Researcher: The site on this bacterial ABM domain-containing protein mixes exposed hydrophobic side chains with amides and charges of both signs. An antibody Fv has to cover the greasy parts while giving the polar groups partners or access to water.

The target is: MEKIVIVKWRIKQSEAPRLLKLLPELAERTRAEAGNVSYAVYQSEQDPCELLLHEHYVDAAAAEAHKQSEHYQRIVVNEIIPHLELREVALVTRFA

The starting Fv is: VH: EVQLVESGGGLVQPGGSLRLSCAASGFDVSKYFMNWVRQAPGKGLEWVGQIYDKFDEGTTHYAESVKGRFTISRDDSKNSLYLQMNSLKTEDTAVYYCARYDVVERTLEYWGQGTTVTVSS VL: DIVMTQTPLSLSVTPGQPASISCKSSQSLVSGTGSTFLNWVLQKPGQSPQRLIYEASNRVSGVPDRFSGSGSGTDFTLKISRVEAEDVGVYYCMQSFLRYTFGQGTKLEIK

How do they meet?

Modeller: Every structure and outcome here is a computed prediction, untested by experiment. Numbering is sequential along each chain; binder residues carry VH or VL, and the rest are the target's. VH Phe33 and VH Tyr52 rest on helical Val77. In CDR-H2, VH Asp53 and VH Asp56 pair with Arg87, and VH Glu57 with Lys3 and Lys67. CDR-L1 meets Arg18, Asn78 and Glu79.

Researcher: Would you expect VH F33V to help this binder engage the target?

Modeller: No, it should hinder engagement severely. VH Phe33, in CDR-H1, lies against Val77, and valine probably cannot reach as far. The candidate has no reliable placement, so the start remains the incumbent, our best design so far.

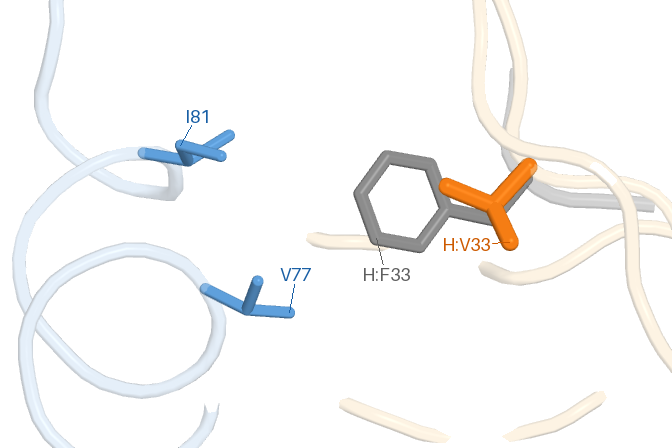
VH F33V is laid onto the incumbent's pose near Val77 and Ile81, with the old side chain gray, the new one orange and target residues blue. The close-ups each come from a single predicted structure, whose polar contacts are dashed; the discussion ignores those that don't recur across predictions.

Researcher: Pick the word for binding with VH T59Q + VH R106N: stronger or weaker?

Modeller: Much weaker, by prediction. In the incumbent, VH Thr59 of CDR-H2 leans on Lys67, while VH Arg106 of CDR-H3 hydrogen-bonds to the Asn78 backbone. The candidate's contacts are uncertain, and this pair alone cannot apportion the loss.

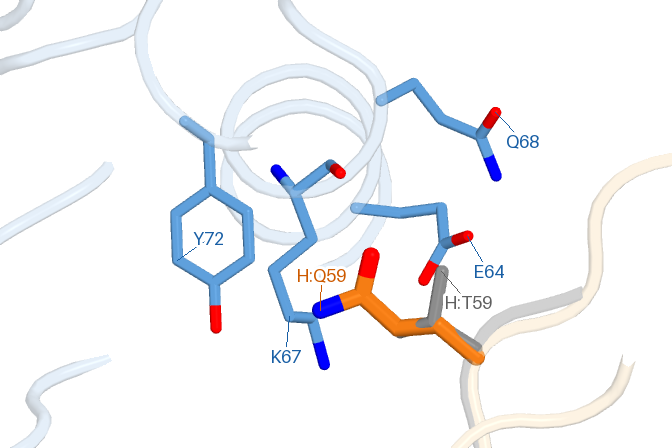
VH T59Q is overlaid on the incumbent's pose beside Glu64, Lys67, Gln68 and Tyr72.

Researcher: Does the Fv bind better with VH F55Y + VH G58S?

Modeller: No, predicted binding is worse. Both sit in CDR-H2, where VH Phe55 lies against Arg87 and VH Gly58 has no consistent target contact. An added ring hydroxyl or reduced loop flexibility could be responsible, but there is no dependable pose to distinguish them.

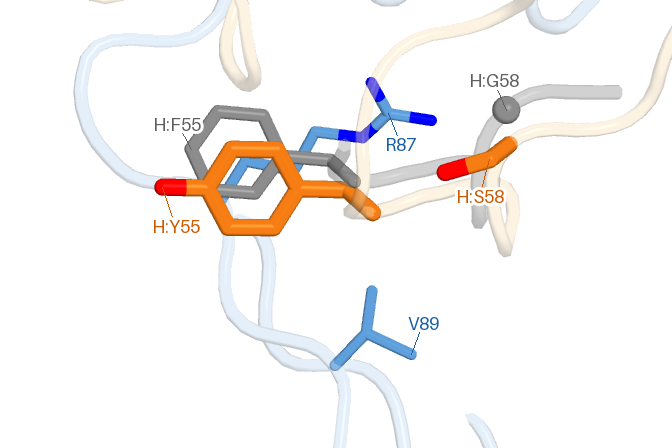
VH F55Y + VH G58S appear with Arg87 and Val89.

Researcher: I need a binder at least as good as the incumbent. Does VH T59Q alone clear that bar?

Modeller: No, it is predicted to fall short. Its placement is unresolved, but longer, more flexible glutamine may fit beside Lys67 less neatly than threonine. The loss is smaller than when VH R106N accompanies it, suggesting that mutation adds its own cost.

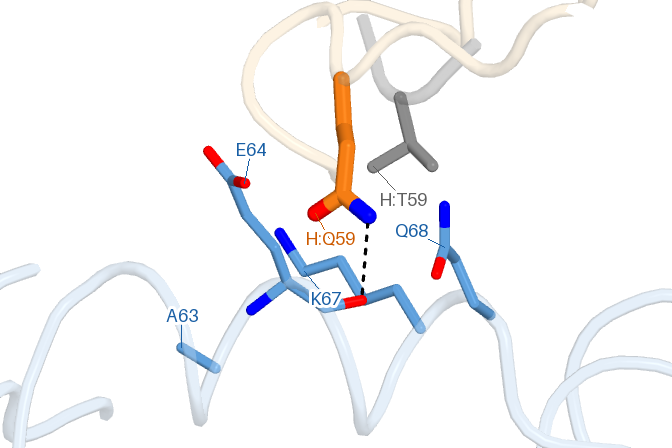
VH T59Q is shown with Ala63, Glu64, Lys67 and Gln68.

Researcher: Would you expect VH R106M to help?

Modeller: No, it should hinder engagement. Methionine keeps a long side chain but lacks arginine's charge and the donor groups that bond to the Asn78 backbone. That is a plausible cause, although the new arrangement is unclear.

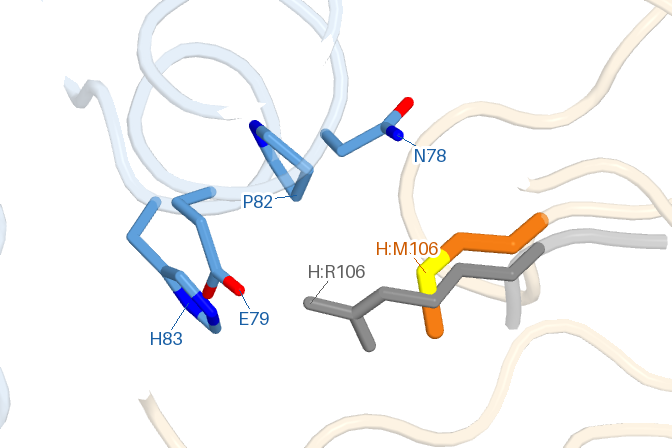
VH R106M is drawn with Asn78, Glu79, Pro82 and His83.

Researcher: Stronger or weaker with VH D53E + VL S31H?

Modeller: Far weaker in the prediction, with no trustworthy pose. VH Asp53 forms a salt bridge with Arg87, and VL Ser31 in CDR-L1 hydrogen-bonds to Glu79. Glutamate keeps the charge but lengthens the reach, and histidine adds bulk, so either might upset a close polar fit.

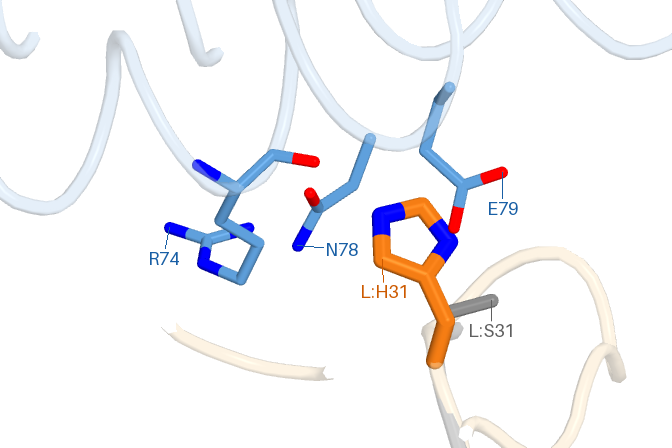
VL S31H is superimposed on the incumbent's pose near Arg74, Asn78 and Glu79.

Researcher: Is binding better with VH F55T?

Modeller: No, it is computed to be worse. Phenylalanine offers Arg87, on a target strand, a broad flat face that small, branched threonine cannot supply. I infer lost packing, since the candidate's own contacts are unresolved.

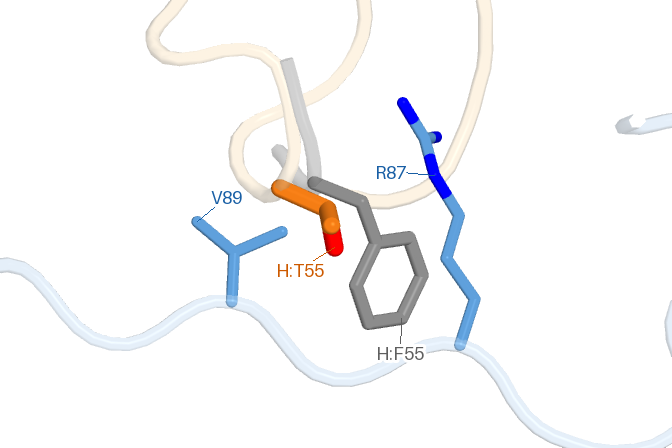
VH F55T appears beside Arg87 and Val89.

Researcher: Does VH Y52R + VH R106V at least equal the incumbent?

Modeller: No, it is predicted to fall far short. One mutation puts a charge where a CDR-H2 ring covers hydrophobic Val77; the other removes the side chain that bonds to the Asn78 backbone. Either could hurt, and no credible pose emerges.

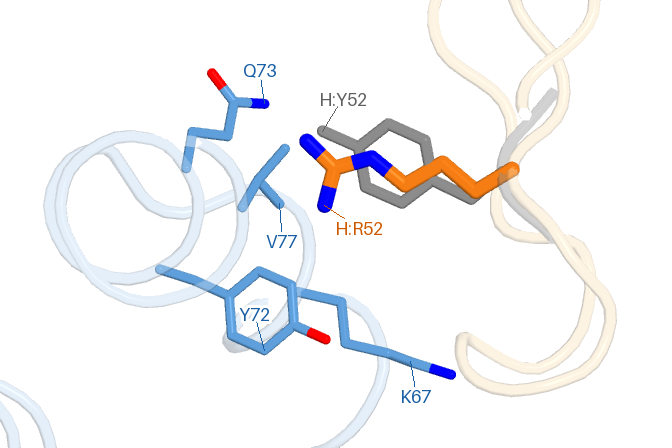
VH Y52R is laid onto the incumbent's pose among Lys67, Tyr72, Gln73 and Val77.

Researcher: Should VH V103N help the binder engage?

Modeller: No, modelled engagement seems unaffected. VH Val103 in CDR-H3 only grazes Ile81 and Pro82, and asparagine settles against Pro82. This peripheral position apparently tolerates a polar residue of similar size. The mutation is not carried forward.

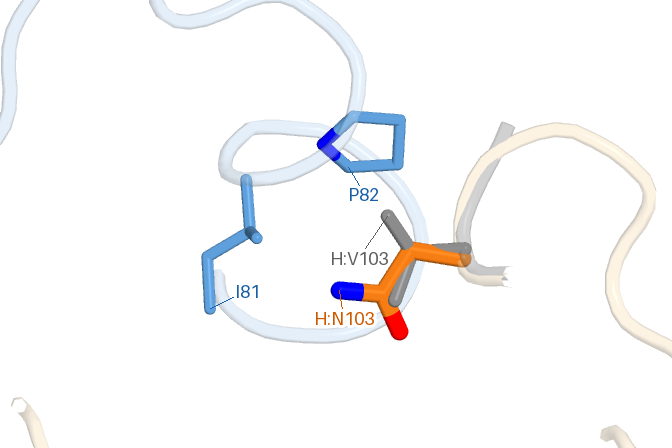
VH V103N is shown with Ile81 and Pro82.

Researcher: Which word fits VH T59K + VL G32K, stronger or weaker?

Modeller: Weaker, by a large predicted margin. VH Thr59 touches Lys67, so a lysine there might be repelled. VL Gly32 in CDR-L1 merely brushes Glu79, and lysine adds both bulk and charge. Without a settled pose or separate candidates, I cannot divide the blame.

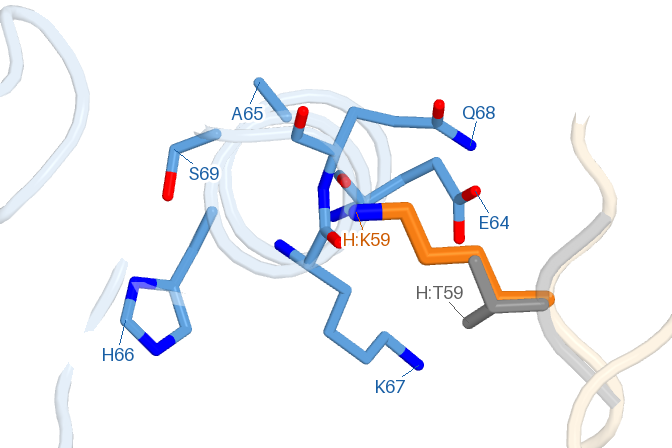
VH T59K is overlaid on the incumbent's pose near Glu64, Lys67 and Gln68.

Researcher: Does the Fv bind better with VH V103A + VL F37Y?

Modeller: No, worse, according to the prediction. Alanine trims a marginal contact with Ile81 and Pro82, while tyrosine adds a hydroxyl to the CDR-L1 ring resting on Asn78. Tolerance of VH V103N makes me suspect the tyrosine, but neither mutation is isolated and the geometry is uncertain.

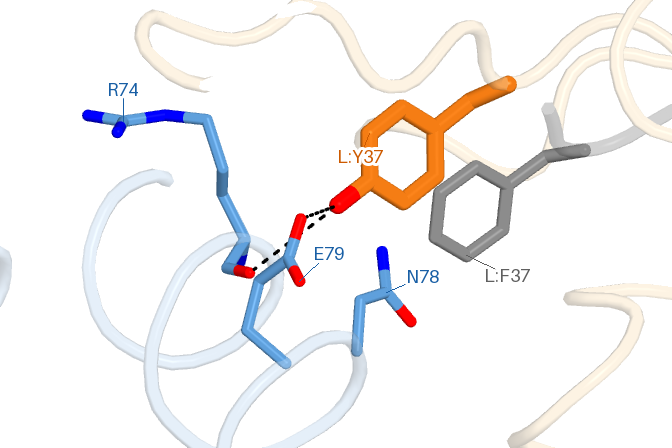
VL F37Y is drawn with Arg74, Asn78 and Glu79.

Researcher: Does VH T59R meet the incumbent's standard?

Modeller: No, its predicted binding falls short, and its placement is doubtful. Repulsion from Lys67 may contribute, but neutral glutamine also loses here, so a preference for threonine's compact shape better covers both.

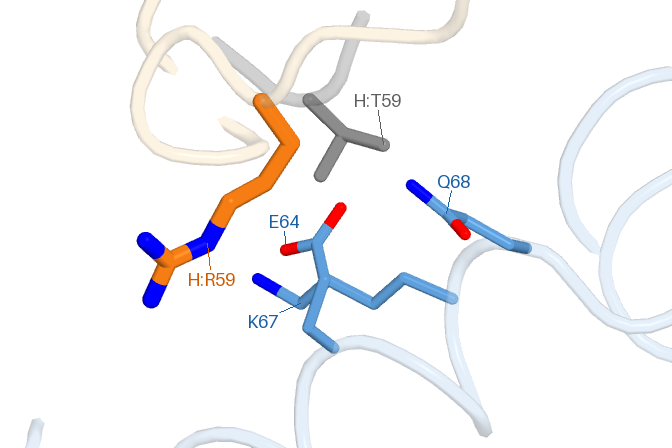
VH T59R appears with Glu64, Lys67 and Gln68.

Researcher: Would you expect VL S31D + VL S35T to help?

Modeller: No, they should hinder engagement. Aspartate replaces a hydrogen-bond partner of Glu79 with a like charge, while threonine enlarges a CDR-L1 residue that only skims Glu79. Repulsion is plausible, but this paired change gives no firm pose to confirm it. The start is still the incumbent.

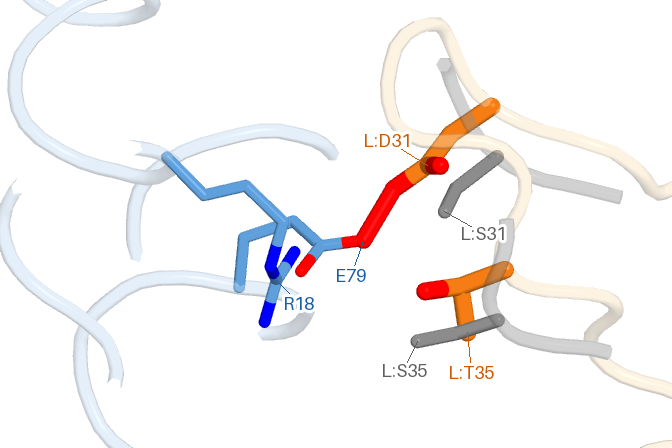
VL S31D + VL S35T are shown with Arg18 and Glu79.

Researcher: Stronger or weaker with VL G32E?

Modeller: Stronger, as predicted binding goes, and this candidate becomes the incumbent. Glycine hardly reaches Glu79, whereas the new glutamate sits near Glu25, a like charge. Elsewhere, VH Tyr52 gains packing against Tyr72, and framework VH His61 loses its hydrogen bond to Gln73. The interface may settle differently, but these contacts do not clearly explain the gain.

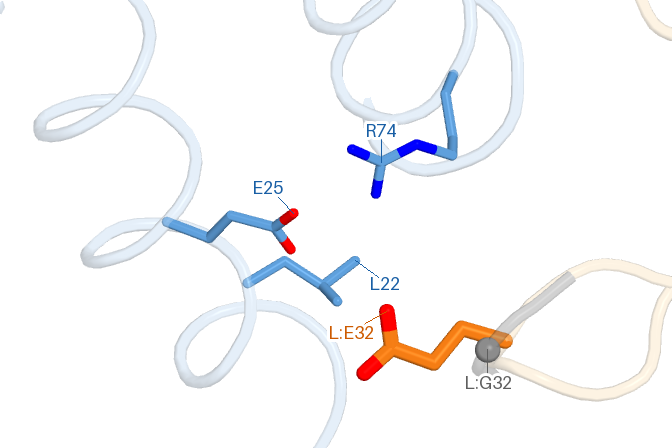
VL G32E is drawn with Leu22, Glu25 and Arg74.

Researcher: On that background, is binding better with VH F33I?

Modeller: No, it is modelled as worse. Phenylalanine sits firmly against Val77, while isoleucine makes only glancing contact. Together with the valine result, this suggests that hydrophobicity alone is insufficient and the ring's reach or shape matters.

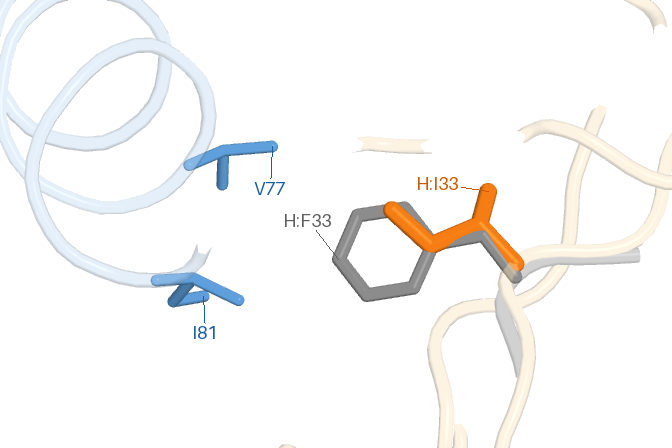
VH F33I appears beside Val77 and Ile81.

Researcher: I still need something as good as the incumbent. Does VL R99H qualify?

Modeller: Yes, it roughly matches in the prediction. In the incumbent, VL Arg99 of CDR-L3 hydrogen-bonds to the Gln68 backbone; histidine just brushes Gln73. Packing of VH Tyr52 on Tyr72 and VL Leu98 on Gln73 also disappears, so those contacts seem dispensable or compensated. The incumbent keeps its arginine.

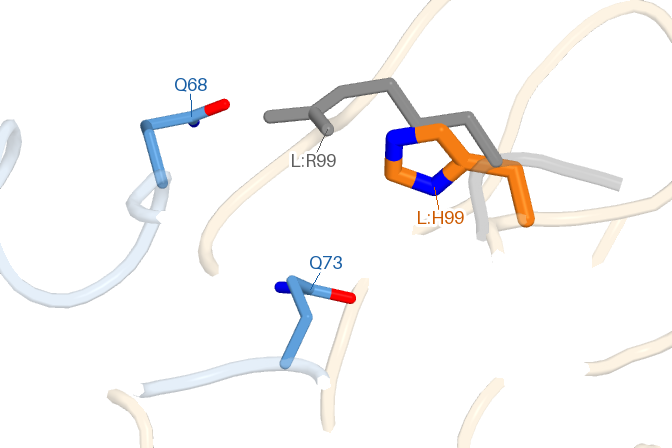
VL R99H is shown with Gln68 and Gln73.

Researcher: Would you expect VH Y52W to help engagement?

Modeller: Yes, it should help, and it joins VL G32E in the incumbent. Tyrosine contacts Tyr72 and Val77 and hydrogen-bonds to Gln73. Tryptophan gives up that bond and lies against each of those residues, perhaps benefiting from its broader surface. Meanwhile, VH Arg106 gains packing on Pro82, the VL Glu32 backbone bonds to Glu79, and VH Thr59 stops packing against Glu64 and Lys67.

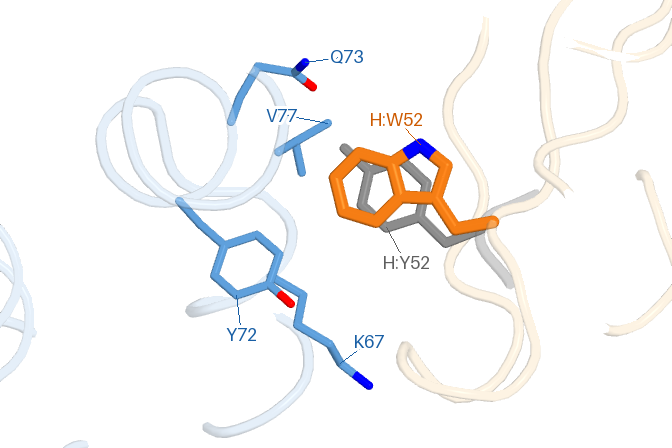
VH Y52W is drawn among Lys67, Tyr72, Gln73 and Val77.

Researcher: Pick the word for VH W52F + VL S96T: stronger or weaker?

Modeller: Stronger by prediction, so both are kept. Phenylalanine retains Val77 but gives up tryptophan's packing on Tyr72 and Gln73, and VH Thr59 loses a hydrogen bond to Lys67. VL position 96, in CDR-L3, only grazes Asn78 before and after. The contacts do not account for the improvement, and neither mutation can take sole credit.

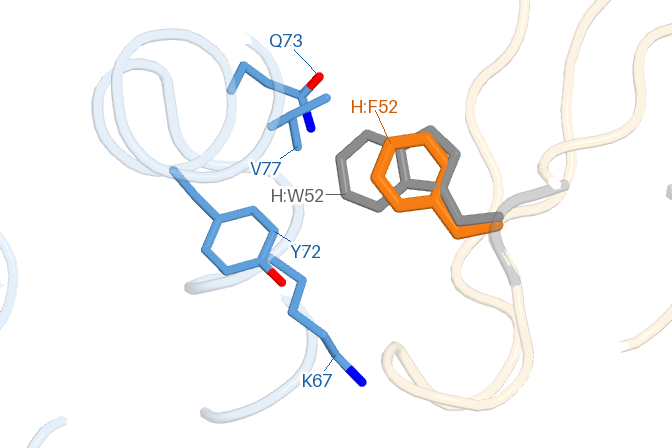
VH W52F appears with Lys67, Tyr72, Gln73 and Val77.

Researcher: Which design comes out best overall?

Modeller: The one carrying VH Y52F + VL G32E + VL S96T relative to the start. It is predicted to bind far better, with a confidently modelled interface.

Its sequence is: VH: EVQLVESGGGLVQPGGSLRLSCAASGFDVSKYFMNWVRQAPGKGLEWVGQIFDKFDEGTTHYAESVKGRFTISRDDSKNSLYLQMNSLKTEDTAVYYCARYDVVERTLEYWGQGTTVTVSS VL: DIVMTQTPLSLSVTPGQPASISCKSSQSLVSETGSTFLNWVLQKPGQSPQRLIYEASNRVSGVPDRFSGSGSGTDFTLKISRVEAEDVGVYYCMQTFLRYTFGQGTKLEIK

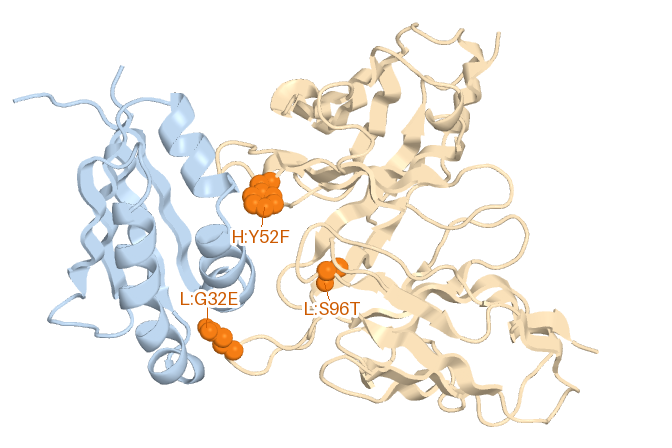
The whole complex shows the target in pale blue and the binder in pale orange, with VH Phe52, VL Glu32 and VL Thr96 as orange spheres.

Researcher: What does this target want from a binder?

Modeller: The predictions favor aromatic cover for Val77: phenylalanine at VH 33 and a ring at VH 52, where tryptophan beats tyrosine and phenylalanine does best in company with VL Thr96. They also favor VH Phe55 against Arg87 and Val89. The best design keeps VH Asp53, VH Asp56 and VH Glu57 paired with the basic patch, though none is varied alone.

Compact VH Thr59 is preferred, ending up bonded to Glu64, as is VH Arg106, ending up against Pro82. Small hydroxyl side chains at VL 31 and VL 33 serve Glu79, and VL Phe37 covers Asn78. Glutamate beats glycine at VL 32 despite nearby Glu25; in the best design it touches Leu22 and bonds to Glu79 through its backbone. VH 103 tolerates asparagine and VL 99 histidine.

The predictions disfavor branched replacements for the rings at VH 33 and VH 55, long side chains at VH 59, and loss of VH Arg106. On the weaker evidence of paired mutations, they also discourage arginine at VH 52 and bulk or negative charge at VL 31.